Q: The target is a DUF6465 family protein from Anaerostipes: YKEKISSGKYFHNVLCLSEAKGMDINMKIYTEVQFQSHNVLVADVEKTVKEDIKSKGVKLNSLSSLEIYYQPENLSVFYVAKAKDGTSISNDEPLSIE

The starting binder is an antibody Fv: VH: QVQLVQSGAEVKKPGSSVKVSCKASGGSIKFQAISWVRQAPGQGLEWMGWIFLILDLTNYAQKFQGRVIITADESSNTAYMELNSLKSEDTAVYYCAKIAMFIITPSGGIESGYFSIWGQGTMVTVSS VL: DIVLTQTPLSLPVSLGDQASISCRSSQSLVSSYGGTALHWYLQKPGQSPKLLIYKASNRFSGVPDRFSGSGSGTDFTLKISRVEAEDLGVYFCSQSLANSPTTFGAGTKLELK

In silico complex, binder last:
Amino acid sequence: YKEKISSGKYFHNVLCLSEAKGMDINMKIYTEVQFQSHNVLVADVEKTVKEDIKSKGVKLNSLSSLEIYYQPENLSVFYVAKAKDGTSISNDEPLSIE
Amino acid sequence: QVQLVQSGAEVKKPGSSVKVSCKASGGSIKFQAISWVRQAPGQGLEWMGWIFLILDLTNYAQKFQGRVIITADESSNTAYMELNSLKSEDTAVYYCAKIAMFIITPSGGIESGYFSIWGQGTMVTVSS
Amino acid sequence: DIVLTQTPLSLPVSLGDQASISCRSSQSLVSSYGGTALHWYLQKPGQSPKLLIYKASNRFSGVPDRFSGSGSGTDFTLKISRVEAEDLGVYFCSQSLANSPTTFGAGTKLELK
């Protein structure tokens, strides 16, 4: 089962906050998944995942990759985080989006 | 929350096979680590193996290696345990259980997980 | 394999008693990934096991505070401060270190005198 992502809101603001390395363009991207009557910002999904990882005592800078799986039909999020030391961490309970 | 519902009791002859199902609801089996544990009548608990579908990992207890096959089917949201070459000592209640709060080690093992949710159990009787 | 030795195997009690169940491991259960890989389950007659305590001392959701777990390394204890009828059944400890198969203690039957 796959859901097409459509952005109901696009903010094409380019914003670079890193000491403005002399380049130019900072762009804030807002991506929203719209499924039936449920609209969810990807940023909120990412925030929820990062908070769960931190609650387990895991530092985000120890990770080499983070795969996030959002199931819009259930408003549920799962992830698999791989640490630089080769361990993998996932959530055993679905994370609820707000 | 996840619930695990297992298939019904079975009576089998020695030498045959049994395949027990464990259907998940309230969550996708794809993201669950599912363990199988059995309990002979009046006996303690014996771990058989586990599957973690999202990472395509399975692990079997050495005692059952070669006789047990643990699989999962995402489309039916169901895990399966098949035990072959049945003997009378395989008479037991077979449980599936969800493993919670675990880490996958670099060698592919599960560390520090615990069984948070159990199925109701499936009695398998091997008549001698 | 890691052997878990439970004592006693049978624990007769009266309602309202304190109860204490021991689990001793053949090797340390301290995880190199943090915490202690020792868990406690209760199996009531005719039911599947249910989780009580995870990682030695953490009560699982919905478990009454009269249950407490303690210990580290190789020696662990489950305590029930005031036994109620619903607490009767068989208690199992279990370990979950990755480089060893999951194992269980033989169980402690908590029963009325």

Where do they meet?

A: On the target's strands, around Tyr69, Phe78, Val80 and Gly86 to Ser90, and at an acidic loop carrying Asp92 and Glu93. Binder residues take H: or L: for the heavy or light chain, target residues have no prefix, and numbering is sequential along each chain. All structures and binding outcomes here are computed, not measured.

Q: I need a binder at least as good as the starting baseline. Does H:p.Met101His, in CDR-H3, clear that bar?

A: H:Met101 rests against Asp92 and hydrogen-bonds to it through its backbone. The design is predicted to surpass the baseline, and replaces it. The histidine only grazes Asp92, so the contacts don't explain the gain.

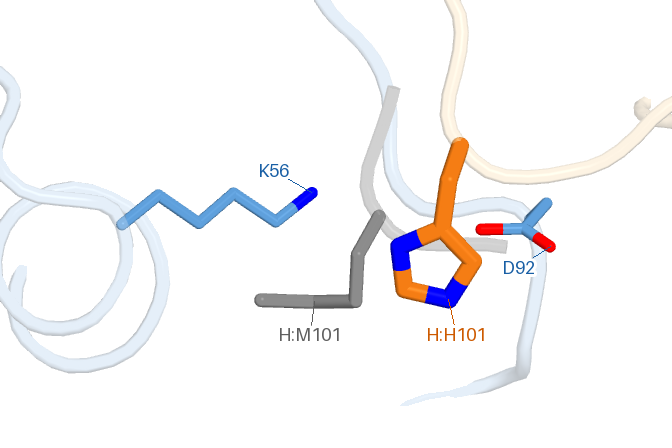
H:p.Met101His near Lys56 and Asp92, with the old side chain gray, the new one orange and target residues blue. Only one of the repeated predictions is pictured each time, with dashes for its possible hydrogen bonds; only those that persist from model to model count as bonds in the text.

Q: If H:p.Phe102Ser were built, would it beat that baseline?

A: H:Phe102, next along the loop, has no stable target contact. Most likely yes, the predictions say, and the mutation is kept. Serine lies against Lys56 and forms a backbone-to-backbone hydrogen bond with Ser90. H:His101 now hydrogen-bonds to Ser90 and presses on Asp92, while H:Ile103 leaves Thr87. A small polar residue may let the loop settle along the target strand.

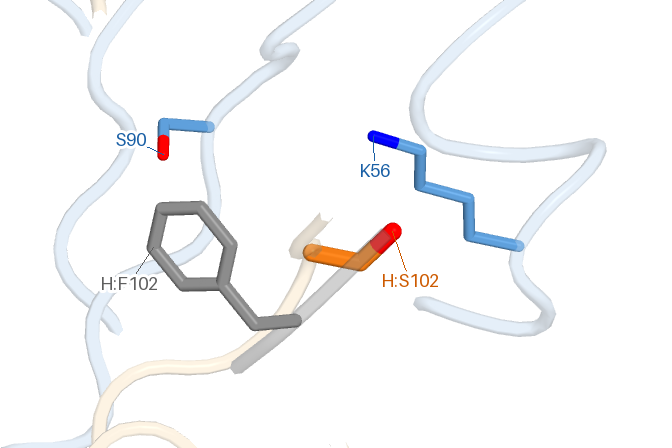
H:p.Phe102Ser beside Lys56 and Ser90, with the old binder laid onto the new pose.

Q: What does H:p.Lys98Asn do to affinity?

A: H:Lys98, at the base of CDR-H3, forms salt bridges with Asp92 and Glu93, and also leans on Asp92 and hydrogen-bonds to its backbone. Predicted affinity drops sharply. Asparagine makes no lasting contact, probably because it lacks both the reach and the positive charge this acidic pair calls for.

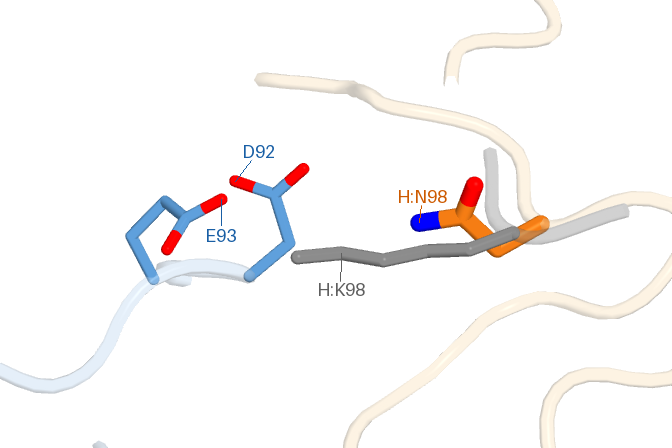
H:p.Lys98Asn with the target's Asp92 and Glu93.

Q: Would H:p.Pro106Glu bind less well than the baseline?

A: H:Pro106, further along CDR-H3, sits against Gly86 and Thr87. Yes, it is expected to bind less well. Glutamate keeps the Gly86 contact but loses Thr87, and its negative charge may be unwelcome near Asp85.

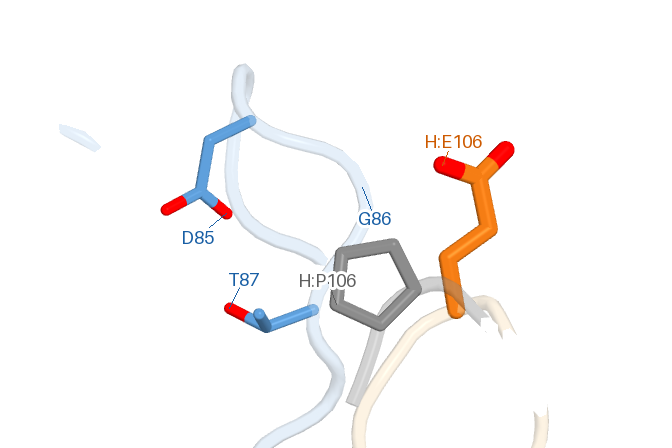
H:p.Pro106Glu with Asp85, Gly86 and Thr87.

Q: Is binding preserved with H:p.Ser102Met?

A: H:Ser102 touches Lys56 and pairs its backbone with Ser90. No, modelled binding is reduced. Methionine keeps the backbone bond but leans on Ser90 instead of Lys56. H:His101 loses its Ser90 bond and Asp92 packing, and H:Pro106 leaves Thr87, though L:Tyr33 gains a hydrogen bond there. The longer side chain seems to unsettle its neighbors.

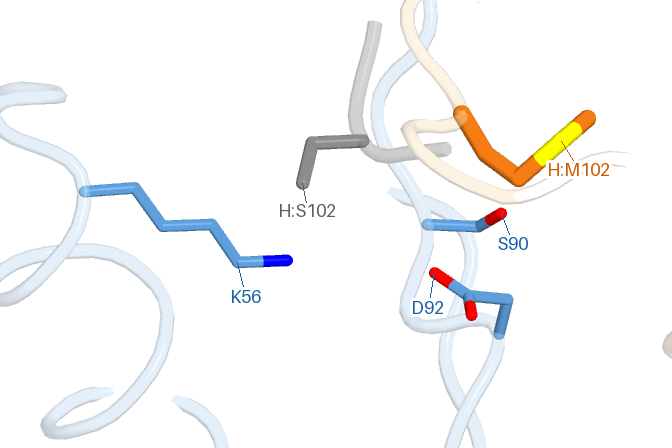
H:p.Ser102Met among Lys56, Ser90 and Asp92.

Q: Which binds more strongly, H:p.Pro106Ala or the baseline?

A: The proline contacts Gly86 and Thr87. The two designs look equivalent in the predictions, so proline stays. Alanine keeps only Gly86, just as glutamate does, which suggests that glutamate's penalty comes from its charge or size rather than the lost Thr87 contact.

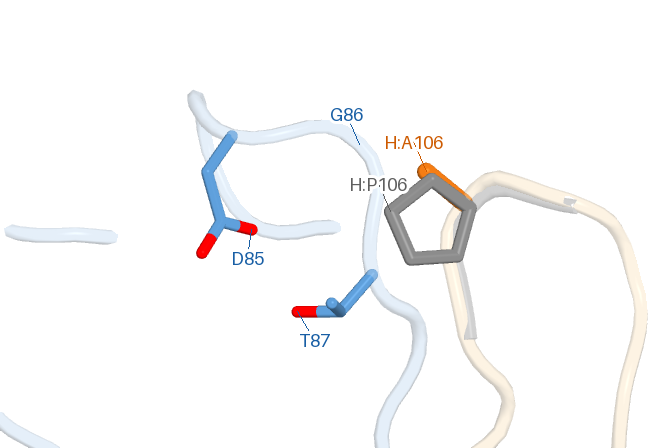
H:p.Pro106Ala with Asp85, Gly86 and Thr87.

Q: Does H:p.Ile99Glu at least match the baseline?

A: H:Ile99, in CDR-H3, just brushes Asp92. No, the design is predicted to fall short. Glutamate finds no consistent partner, and H:Lys98 loses its packing and salt bridge with Asp92, although H:Leu55 gains contact with Ser88. A negative charge next to the lysine plausibly disturbs its pairing with the acidic loop.

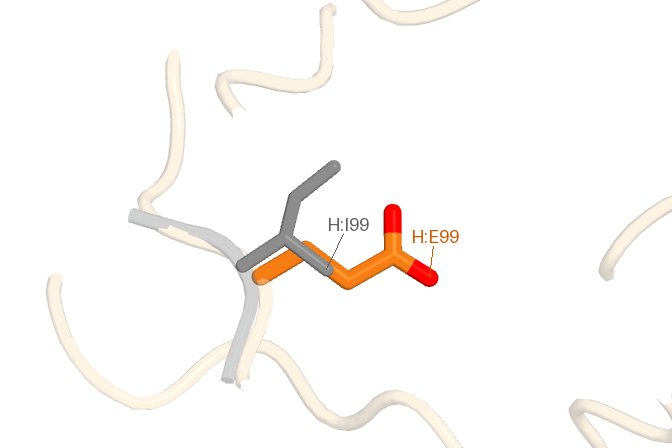
H:p.Ile99Glu, with no target residue close enough to be drawn.

Q: Suppose H:p.Phe31Gln were made. Would it outdo the baseline?

A: H:Phe31, in CDR-H1, nestles against Tyr69 and Phe78. Probably not; its computed binding is far weaker. Glutamine holds Phe78 but loses Tyr69, while H:Leu55 picks up Ser88. A polar amide is presumably a poor substitute for a ring against two aromatic residues.

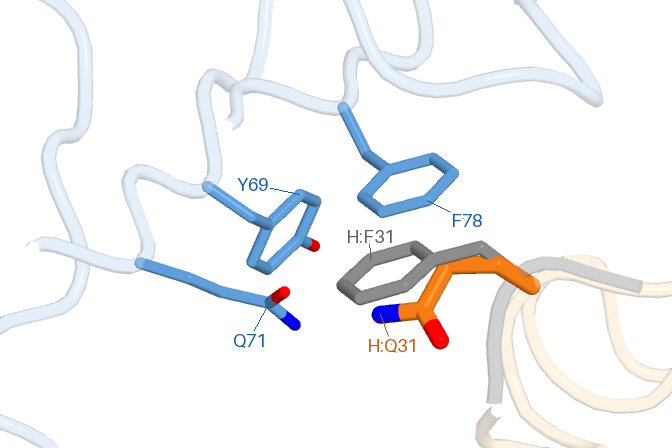
H:p.Phe31Gln facing Tyr69, Gln71 and Phe78.

Q: How does H:p.Ile104Glu affect affinity?

A: H:Ile104, in CDR-H3, lies against Ser88, and their backbones share a hydrogen bond. Predicted affinity decreases greatly. The binder can't be placed reliably, so its new contacts are unknown. One possibility is that a charge is costly where the two backbones meet and water is partly excluded.

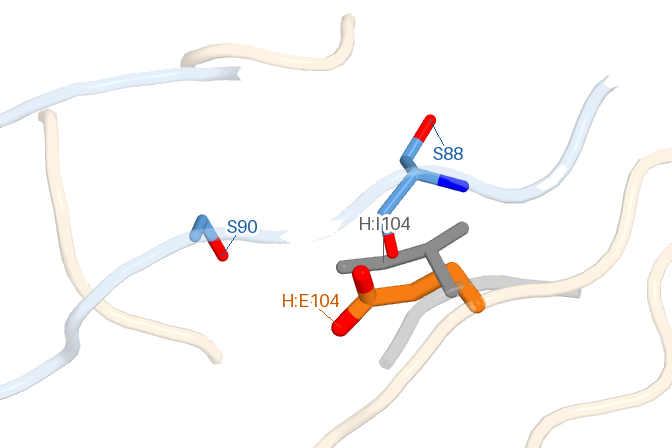
H:p.Ile104Glu with Ser88 and Ser90.

Q: Would H:p.Ser102Ala be a weaker binder than the baseline?

A: The serine meets Lys56 and bonds to the Ser90 backbone. Yes, it is predicted to be much weaker. Alanine hardly reaches Ser90, and H:His101 loses its Ser90 bond and Asp92 packing. Smallness alone seems insufficient: the hydroxyl, which is all that alanine lacks, probably helps position this stretch.

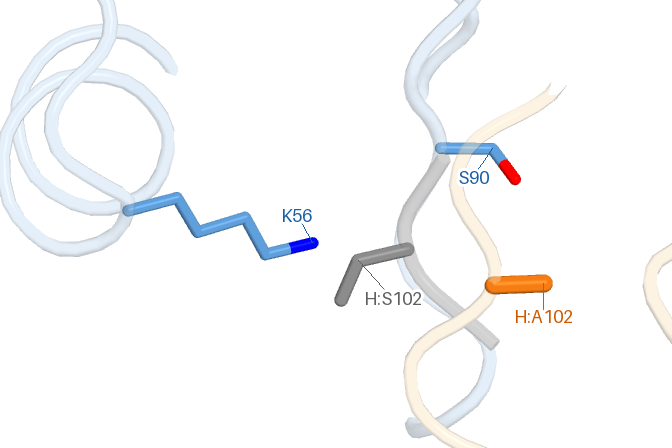
H:p.Ser102Ala beside Lys56 and Ser90.

Q: Does binding hold up with H:p.Ile104Val?

A: The isoleucine has both packing and a backbone bond with Ser88. Modelled binding is preserved and improved, making this the baseline. Valine retains the backbone bond and gives up the packing. The contacts alone don't explain the gain, but a shorter side chain, still nonpolar and beta-branched, may fit the strand pairing more easily.

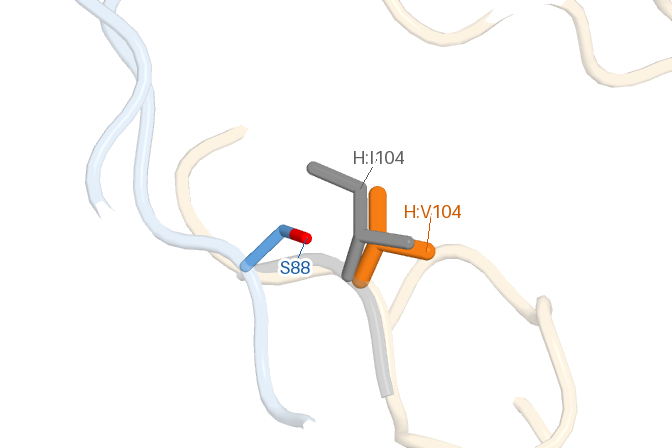
H:p.Ile104Val beside Ser88, with the old binder laid onto the new pose.

Q: How does H:p.Phe31Glu rank against this baseline?

A: The phenylalanine still rests on Tyr69 and Phe78. The baseline is predicted to bind far more strongly. No dependable pose emerges with glutamate. Taken with the glutamine result, that suggests this aromatic patch needs a nonpolar partner.

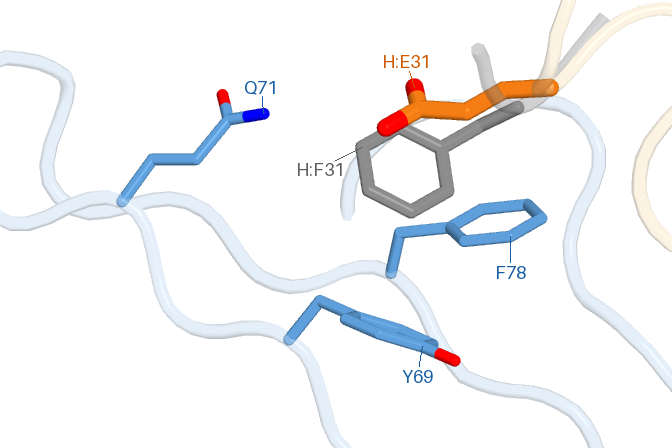
H:p.Phe31Glu with Tyr69, Gln71 and Phe78.

Q: Is H:p.Ser102Asp at least as good as the baseline?

A: In this baseline H:Ser102 hydrogen-bonds to Lys56 as well as touching it, and still pairs with Ser90. No, predicted binding falls short. Aspartate keeps the Lys56 packing and Ser90 bond and forms a salt bridge with Lys56, so the contacts don't account for the loss. Perhaps stripping water from the carboxylate costs more than the bridge repays.

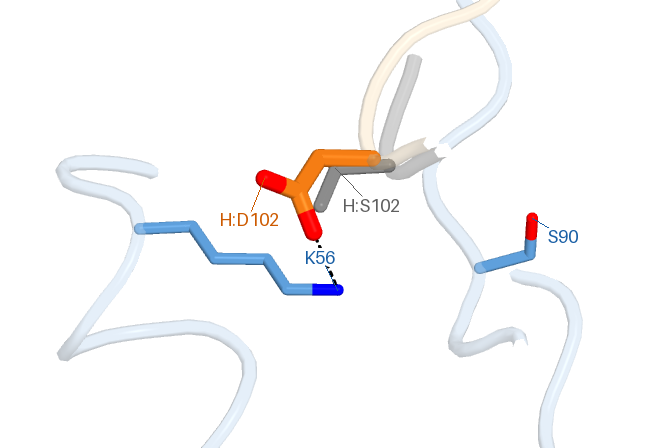
H:p.Ser102Asp beside Lys56 and Ser90.

Q: Would a design carrying H:p.Lys98Ser beat the baseline?

A: The lysine lies against Asp92 and bridges to both it and Glu93. Probably not; it is expected to bind less well. Serine has no stable target contact, and H:His101 loses its backbone hydrogen bond to Asp92. As with asparagine, a short neutral side chain appears unable to engage the acidic loop.

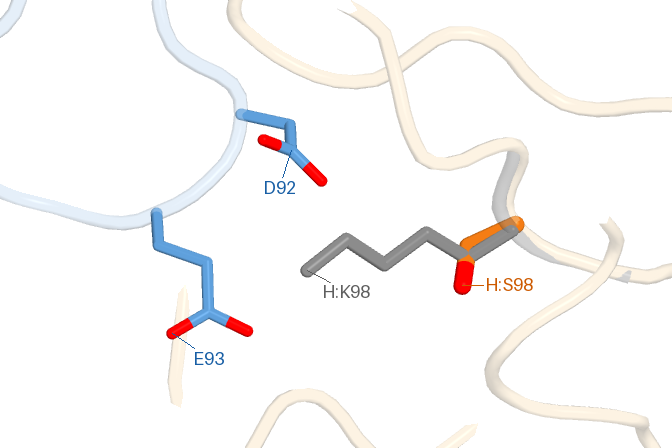
H:p.Lys98Ser with Asp92 and Glu93.

Q: What is the effect of L:p.Tyr33Glu on affinity?

A: L:Tyr33, in CDR-L1, only skims Thr87. There is no discernible effect on computed affinity, and tyrosine stays. Glutamate makes no persistent contact, which fits a peripheral position that contributes little either way.

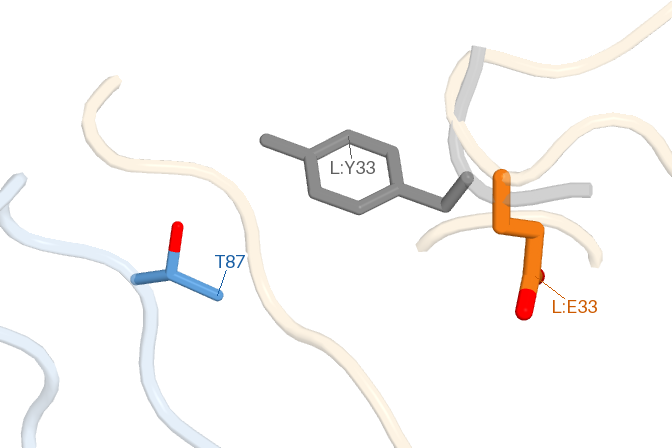
L:p.Tyr33Glu near Thr87.

Q: Would H:p.Ser102Trp lose ground to the baseline?

A: The serine touches Lys56 and hydrogen-bonds to both it and the Ser90 backbone. Yes, predicted binding is far poorer. There is no trustworthy pose to read contacts from, but the indole is probably too bulky here, consistent with phenylalanine and methionine also trailing serine.

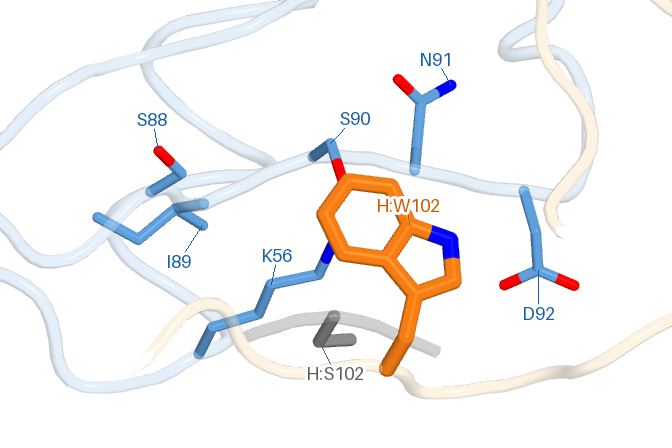
H:p.Ser102Trp laid onto the earlier design's pose, with Lys56 and Ser88 through Asp92.

Q: Is binding maintained with H:p.Ile54Pro?

A: H:Ile54, in CDR-H2, sits against Tyr69 and Val80. No, modelled binding is greatly reduced. Proline keeps Val80 but loses Tyr69, and H:Pro106 slips off Thr87. It likely covers less of the hydrophobic patch, and its constrained backbone may also reshape the loop.

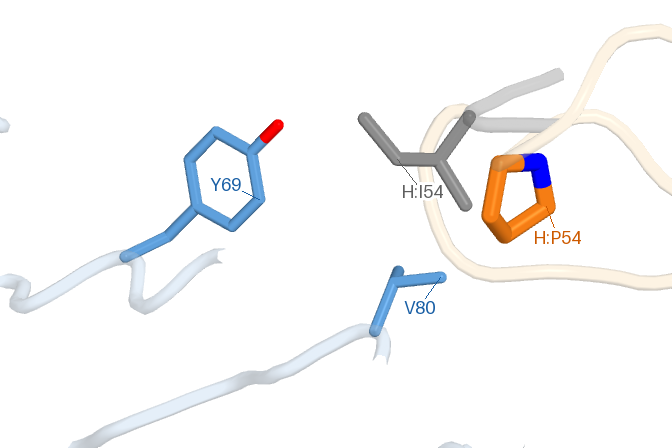
H:p.Ile54Pro facing Tyr69 and Val80.

Q: Between H:p.Phe52Trp and the baseline, which is stronger?

A: H:Phe52, also in CDR-H2, makes only glancing contact with Ser90. The baseline is predicted to be stronger by a wide margin. Tryptophan does settle against Ser90, but H:Gln32 loses its hydrogen bond to the Asp92 backbone and H:Pro106 loses Thr87. The larger ring may push the other loops out of place.

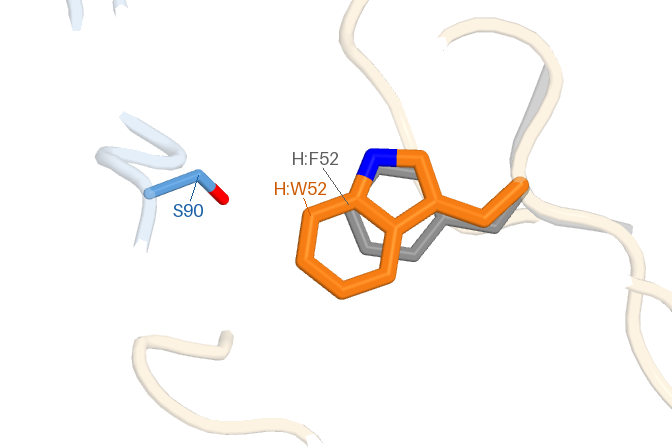
H:p.Phe52Trp beside Ser90.

Q: Which design comes out best overall?

A: The one carrying H:p.Met101His/H:p.Phe102Ser/H:p.Ile104Val: VH: QVQLVQSGAEVKKPGSSVKVSCKASGGSIKFQAISWVRQAPGQGLEWMGWIFLILDLTNYAQKFQGRVIITADESSNTAYMELNSLKSEDTAVYYCAKIAHSIVTPSGGIESGYFSIWGQGTMVTVSS VL: DIVLTQTPLSLPVSLGDQASISCRSSQSLVSSYGGTALHWYLQKPGQSPKLLIYKASNRFSGVPDRFSGSGSGTDFTLKISRVEAEDLGVYFCSQSLANSPTTFGAGTKLELK

It is predicted to bind far better than the starting design, with moderate confidence in the modelled interface.

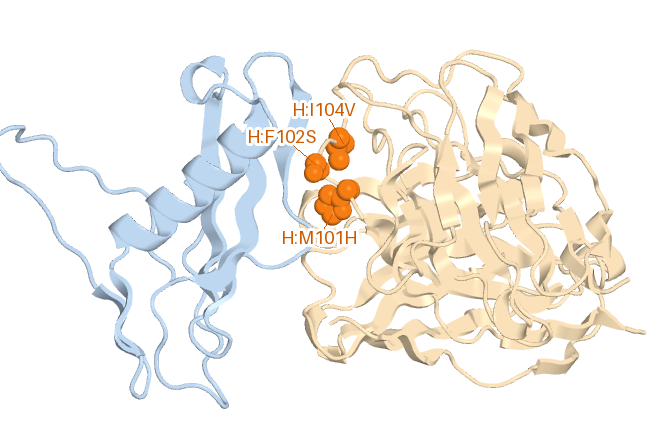
The final complex, with the target pale blue, the binder pale orange and the side chains that differ from the start as orange spheres.

Q: What does this target want from a binder?

A: The predictions favor three heavy-chain features. The first is nonpolar cover for Tyr69, Phe78 and Val80, supplied by aromatic H:Phe31 and aliphatic H:Ile54, with H:Leu55 alongside. The second is a long, positive side chain, H:Lys98, facing Asp92 and Glu93.

The third is a CDR-H3 that pairs its backbone with Ser88 and Ser90. That works best with compact, nonpolar H:Val104 and small, neutral H:Ser102, which also hydrogen-bonds to Lys56, while H:His101 links Ser90 and Asp92. There is some latitude at the edges, where H:Pro106 tolerates alanine and L:Tyr33 tolerates glutamate.

The predictions disfavor acidic replacements at H:Ile99, H:Ser102, H:Val104 and H:Pro106, polar ones at H:Phe31 and short neutral ones at H:Lys98. They also argue against proline at H:Ile54, tryptophan at H:Phe52, and either adding bulk to H:Ser102 or removing its hydroxyl. An added contact, even a salt bridge, does not guarantee better predicted binding.